User: A tyrosine sits amid a helical patch on the Swt1-like HEPN domain-containing protein from Anaerobacillus. How does this nanobody meet it?

Target: MNEKELEYMKSAYGMLYEIEVKLDRMIVANLTKKYGYTWLLQRYETKTALHTRISYFVRYPNTLPHFTEDQIKLLYKLPNIRNKIAHAVLIDESEYKQIEKCYRLVKRQPIRKRERKSLIS

Starting nanobody: QVQLQESGGGLVQAGGSLRLSCAASGRTSSVDAMGWFRQAPGKEREFVAAINLKSGSTKYVDSVKGRFTISRDNSKNTVYLEMNSLKPEDTAVYYCGASLVGNTGLTDPGWYAYWGQGTQVTVSS

In silico complex, binder last:
Amino acid sequence: MNEKELEYMKSAYGMLYEIEVKLDRMIVANLTKKYGYTWLLQRYETKTALHTRISYFVRYPNTLPHFTEDQIKLLYKLPNIRNKIAHAVLIDESEYKQIEKCYRLVKRQPIRKRERKSLIS
Amino acid sequence: QVQLQESGGGLVQAGGSLRLSCAASGRTSSVDAMGWFRQAPGKEREFVAAINLKSGSTKYVDSVKGRFTISRDNSKNTVYLEMNSLKPEDTAVYYCGASLVGNTGLTDPGWYAYWGQGTQVTVSS
């Protein structure tokens, strides 16, 4: 792997790392608030696989920041790319652009799900 | 949104057969794969079988190979698990899962975005 390819792979890994960290922060912050820390410790491991983290956004749609089904499908393409990077397998431009798309998608989300203020009560 | 409904569970003697069904409804065009998992009391949910709905490719856990067959009817958005030569060790709640991706690695429940409520299978000796 030459220097140019190494920088390319570092850039891809950096974006993927930020995606994983932010998804984890969203899960921990919102599920702790909703269900409590003890409940979360019994159900969520901070070192769990990326595809497991993604599944939480489908299973808790009213508690976690929203992703559409198309966006969830897009995110589910990342774990295979992550495995290639972990094995130092050079990813192609399509895979790199996939990470960029997901990076922008996740970066736009707040860590805490915004609660709609009730006008009743 | 995809809803999954399992059916076909029940009580059967060892050596017997059952056929489980999982009907998918809602936005089923986004579902690329479906799978069966099972959970015995006090155990973690374990992979049983999966099928890619596009290619028809299948995967099984070793303990059910040759005894269980997963199949699909895409016109009905339904997946079946034909279970033959049942053993007491097959006793569990069987869950159907749906994945938005059809890639390899579907043995991990984290790949499945939607789940059914489960159907009980009990194999008596």

Advisor: Every structure and binding outcome here is a computed prediction, not a measurement. Numbering runs sequentially along each chain, without an antibody scheme.

That tyrosine is the target's Tyr76, and the nanobody's CDR3 loop surrounds it: Val101 and Trp111 rest against it, and the Gly110 backbone hydrogen-bonds to it. Nearby, the nanobody's Leu100 lies against the target's Ile72 and Lys73, while Asp32 in CDR1 forms a salt bridge with that lysine.

User: With this nanobody as the template, what about tyrosine in place of Arg27 and phenylalanine in place of Trp111?

Advisor: Predicted binding is reduced, so the template stays. Arg27 only grazes the target's Glu69, whereas Trp111 covers the target's His51, Tyr76 and Pro79. The variant cannot be placed reliably, so its contacts are unknown, and neither mutation can be blamed alone.

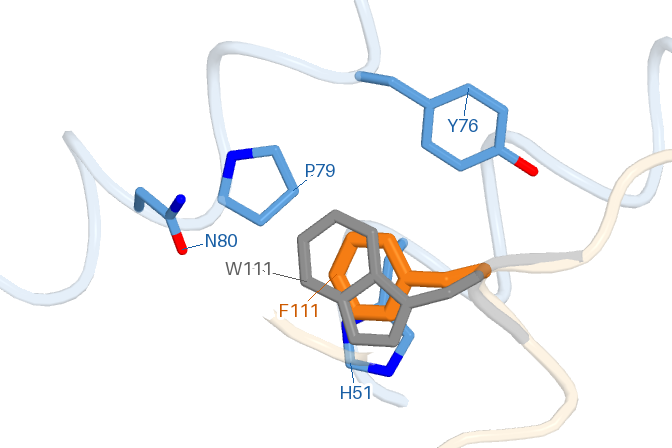
Phenylalanine in place of Trp111, overlaid on the template's pose, with the old side chain gray, the new one orange, and target residues His51, Tyr76, Pro79 and Asn80 blue. Only one of the repeated predictions is pictured each time, with dashes for its possible hydrogen bonds; the description keeps to bonds found in a majority of the models.

User: And glutamine in place of Thr104?

Advisor: This variant is predicted to bind better and becomes the template. Neither side chain at this CDR3 position touches the target consistently, so the contacts do not explain the gain.

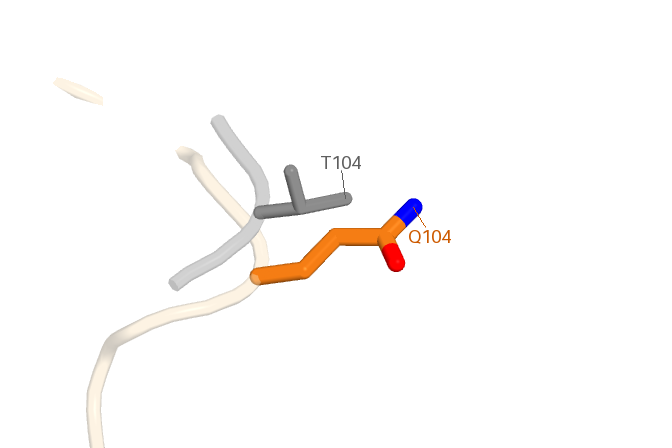
Glutamine in place of Thr104, with no target residue close enough to draw.

User: What about glutamine in place of Ser30 and aspartate in place of Leu100?

Advisor: The predicted effect is strongly negative. In the template, Ser30 of CDR1 hydrogen-bonds to the target's Glu69 and, through its backbone, Lys73. No dependable pose emerges for the variant. Burying a charge where leucine meets the target's Ile72 is plausibly costly, though the serine mutation may also matter.

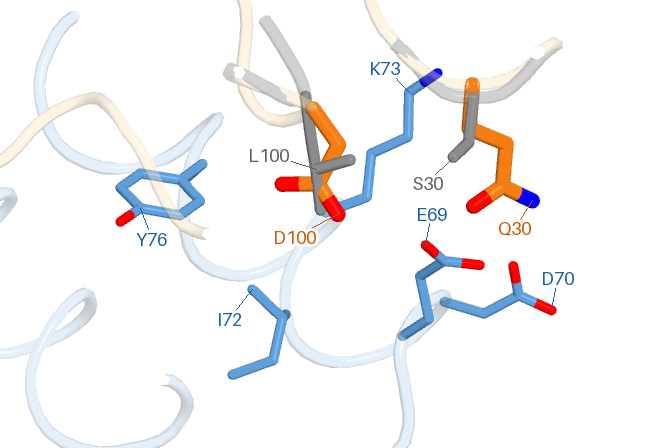
Aspartate in place of Leu100 and glutamine in place of Ser30, overlaid on the template's pose near target Glu69, Ile72 and Lys73.

User: Asparagine in place of Arg27, with methionine in place of Trp111?

Advisor: The pair is predicted to impair binding. In this template, Arg27 forms salt bridges with the target's Glu69 and Asp70, and Trp111 adds a hydrogen bond to the target's His51. The variant's placement is uncertain, but removing both a positive charge and an aromatic ring could account for the decline.

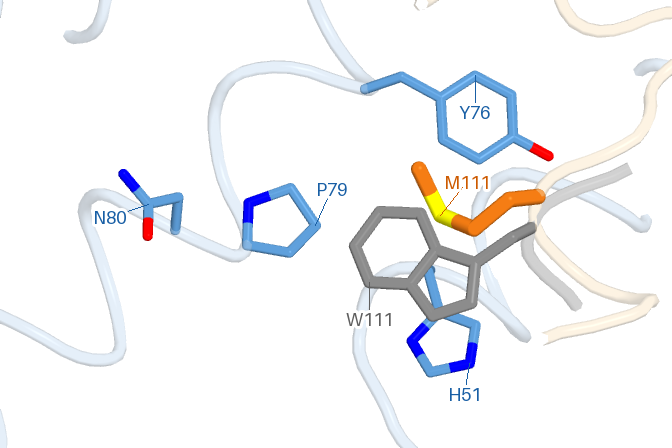
Methionine in place of Trp111, beside target His51, Tyr76 and Pro79.

User: How about aspartate in place of Gly110 and tyrosine in place of Trp111?

Advisor: Predicted binding is greatly improved, making this the template. Asp110 keeps the backbone hydrogen bond to the target's Tyr76, and now also touches the target's Thr52 and Ser55, hydrogen-bonding to the threonine. Tyr111 rests against the same residues as tryptophan, without the hydrogen bond.

Elsewhere, Gln104 gains hydrogen bonds to the target's backbone at Tyr76 and Asn80, and the Leu100 backbone gains one to the target's Lys73. Aspartate seems to reach polar surface that glycine cannot, but the credit belongs to the pair.

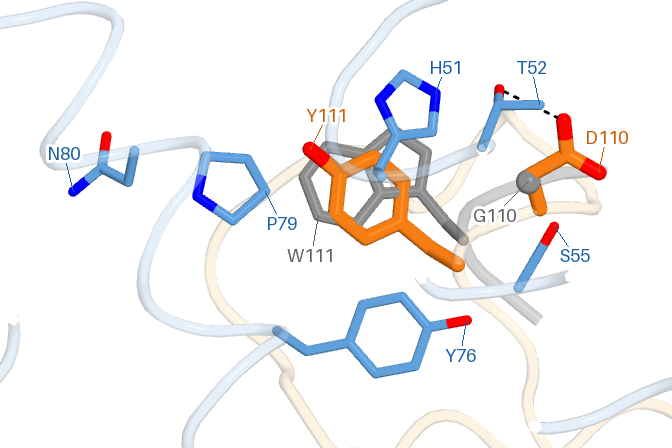
Aspartate in place of Gly110 and tyrosine in place of Trp111, with target His51, Thr52, Ser55 and Tyr76.

User: Serine in place of Gln104, with valine in place of Ala113?

Advisor: In the predictions, this variant scores far above the template and replaces it. Ser104 gives up glutamine's hydrogen bonds and merely brushes the target's Asn80, and the Leu100 backbone bond also disappears. Val113 keeps alanine's contact with the target's Val58 and extends to its Tyr76. Fuller nonpolar packing may outweigh the lost bonds, although neither mutation is tested alone.

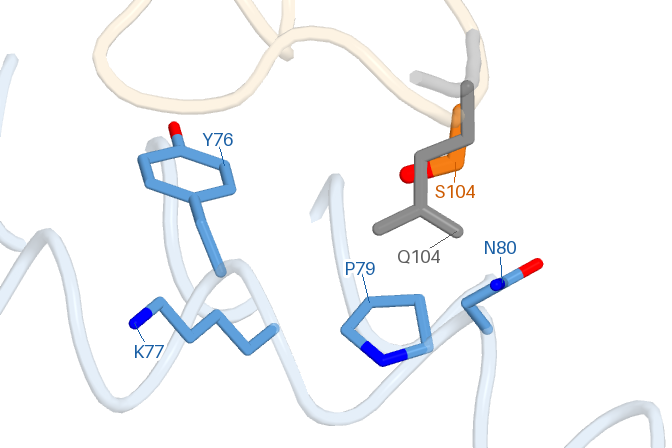
Serine in place of Gln104, near target Tyr76, Lys77, Pro79 and Asn80.

User: What happens with isoleucine in place of Leu100 and methionine in place of Val101?

Advisor: The variant is predicted to bind much worse. Leu100 touches the target's Glu69, Ile72 and Lys73, but isoleucine reaches only the lysine. Met101 spreads beyond the target's Tyr76 to its Lys73 and Lys77, yet the nanobody's Ser30 loses its backbone bond and Tyr111 loses touch with the target's Pro79. Both replacements are hydrophobic, which suggests that shape matters here.

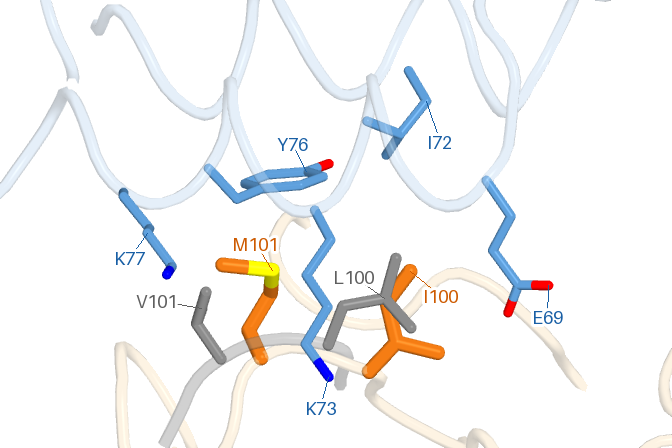
Isoleucine in place of Leu100 and methionine in place of Val101, with target Ile72, Lys73, Tyr76 and Lys77.

User: And glutamate in place of Ser29?

Advisor: Predicted binding is essentially unchanged, and the template keeps serine. This CDR1 residue only skims the target's Lys73, and glutamate makes no lasting contact. An opposite charge nearby does not guarantee a salt bridge.

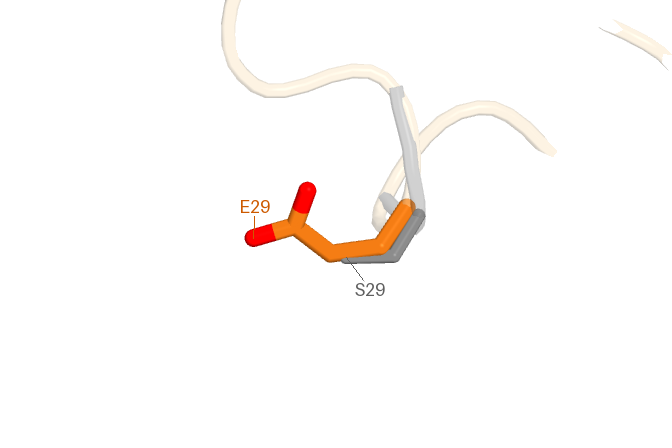
Glutamate in place of Ser29, with no target residue near enough to show.

User: Glutamine in place of Val101, with asparagine in place of Tyr114?

Advisor: Predicted binding is sharply reduced. Gln101 still meets the target's Tyr76, and Leu100 regains its backbone bond. However, Tyr114 both leans on and hydrogen-bonds to the target's Glu69, while the shorter asparagine has no stable partner. That loss, the added polarity at position 101, or both may be responsible.

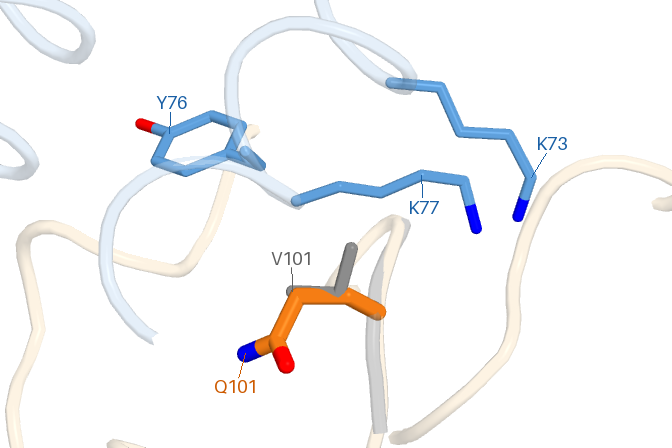
Glutamine in place of Val101, beside target Lys73, Tyr76 and Lys77.

User: What about glutamate in place of Asp32 and threonine in place of Met34?

Advisor: The predicted effect is about neutral, and neither is kept. Glu32 preserves the salt bridge to the target's Lys73 and adds some packing there, so either acid appears to serve. Neither residue at nanobody position 34 steadily contacts the target.

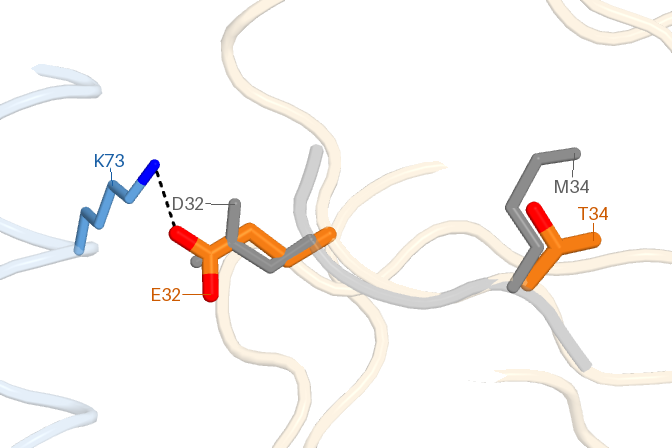
Glutamate in place of Asp32 and threonine in place of Met34, with target Lys73.

User: Threonine in place of Tyr111, alone?

Advisor: This is predicted to impair binding severely. Tyr111 spans the target's His51, Tyr76 and Pro79, and the variant has no trustworthy pose. A small, branched side chain probably cannot cover those rings as a flat aromatic one does.

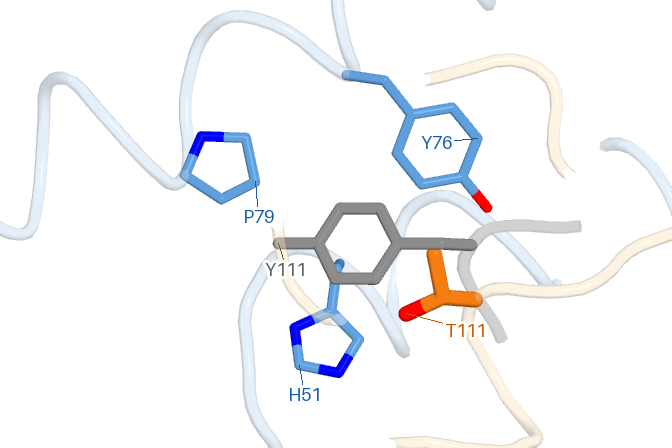
Threonine in place of Tyr111, with target His51, Tyr76 and Pro79.

User: And glycine in place of Asp110, with tryptophan in place of Tyr111?

Advisor: Restoring these starting residues has a large negative effect on predicted binding. Gly110 retains the backbone bond but loses the target's Thr52 and Ser55, and the nanobody's Asp32 loses its salt bridge. Tryptophan recovers its hydrogen bond to the target's His51, apparently too little to compensate.

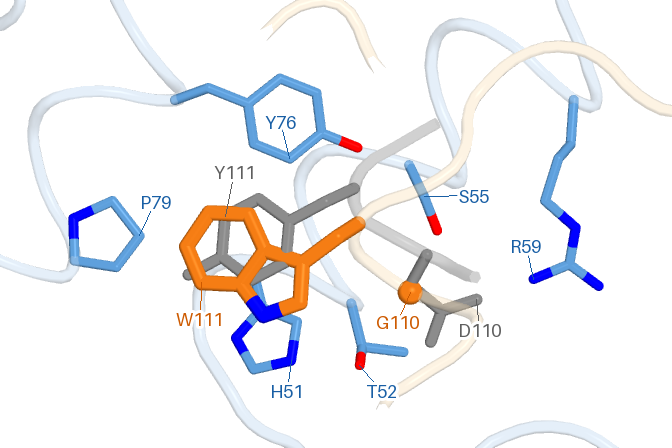
Glycine in place of Asp110 and tryptophan in place of Tyr111, with target His51, Thr52, Ser55 and Tyr76.

User: How about glutamate in place of Tyr111?

Advisor: Predicted binding is greatly reduced, and the model cannot settle on a placement. A flexible, charged side chain is probably a poor substitute for tyrosine's ring against the target's His51, Tyr76 and Pro79.

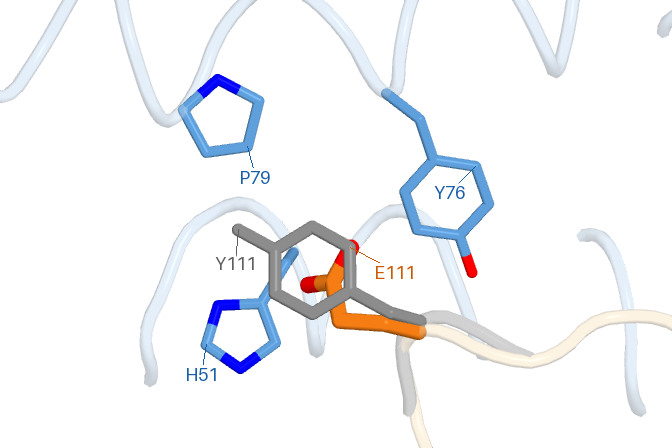
Glutamate in place of Tyr111, overlaid on the template's pose beside target His51, Tyr76 and Pro79.

User: Aspartate in place of Leu100, with serine in place of Val101?

Advisor: This variant is predicted to bind far worse. Its contacts cannot be assigned with confidence, but small polar residues seem ill suited to replacing the hydrophobic pair that covers the target's Ile72 and Tyr76.

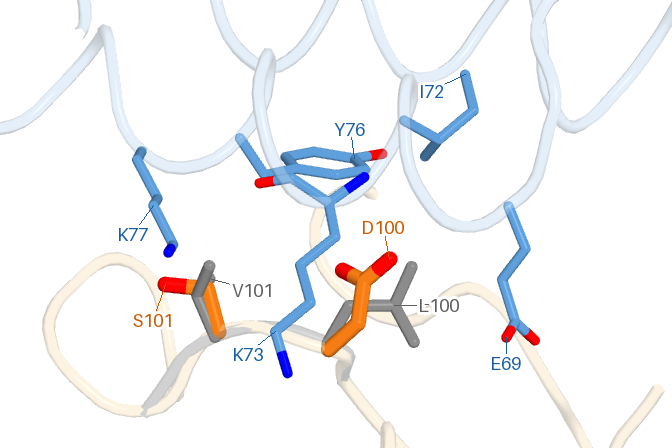
Aspartate in place of Leu100 and serine in place of Val101, overlaid on the template's pose near target Ile72, Lys73 and Tyr76.

User: What about lysine in place of Leu100 and methionine in place of Val113?

Advisor: The prediction scores far below the template, with no reliable pose. Lysine would bring a positive charge beside the target's Ile72 and Lys73, and methionine might crowd valine's spot against the target's Val58 and Tyr76. Either could contribute.

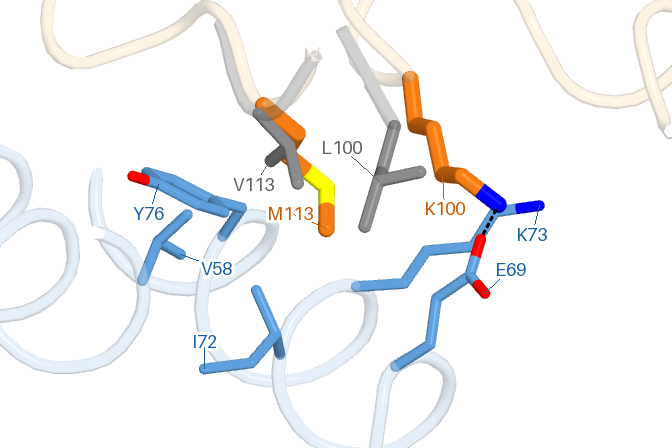
Lysine in place of Leu100 and methionine in place of Val113, with target Val58, Ile72, Lys73 and Tyr76.

User: Which design comes out best, and what does this target want?

Advisor: The best design is: QVQLQESGGGLVQAGGSLRLSCAASGRTSSVDAMGWFRQAPGKEREFVAAINLKSGSTKYVDSVKGRFTISRDNSKNTVYLEMNSLKPEDTAVYYCGASLVGNSGLTDPDYYVYWGQGTQVTVSS

It carries serine in place of Thr104, aspartate in place of Gly110, tyrosine in place of Trp111 and valine in place of Ala113. It is predicted to bind far better than the start, with a confidently modelled interface.

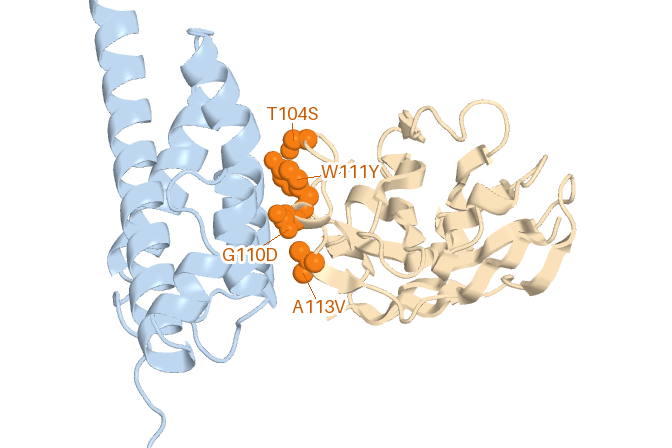
The final complex, with the target pale blue, the nanobody pale orange and side chains that differ from the start as orange spheres.

The predictions favor a CDR3 fitted closely around the target's Tyr76. On the nanobody, that means an aromatic Tyr111 paired with Asp110, which reaches the target's Thr52 and Ser55, plus nonpolar Leu100, Val101 and Val113.

Polar contacts complete the modelled interface: the nanobody's Arg27, Ser30 and Tyr114 engage the target's Glu69, an acid at position 32 pairs with the target's Lys73, and Asp108 hydrogen-bonds to the target's His51.

The clearest thing to avoid is a small or charged residue at position 111. Paired mutations also argue against charging or reshaping positions 100 and 101, or shortening Tyr114. Extra hydrogen bonds do not by themselves ensure better predicted binding, and close packing appears to matter at least as much.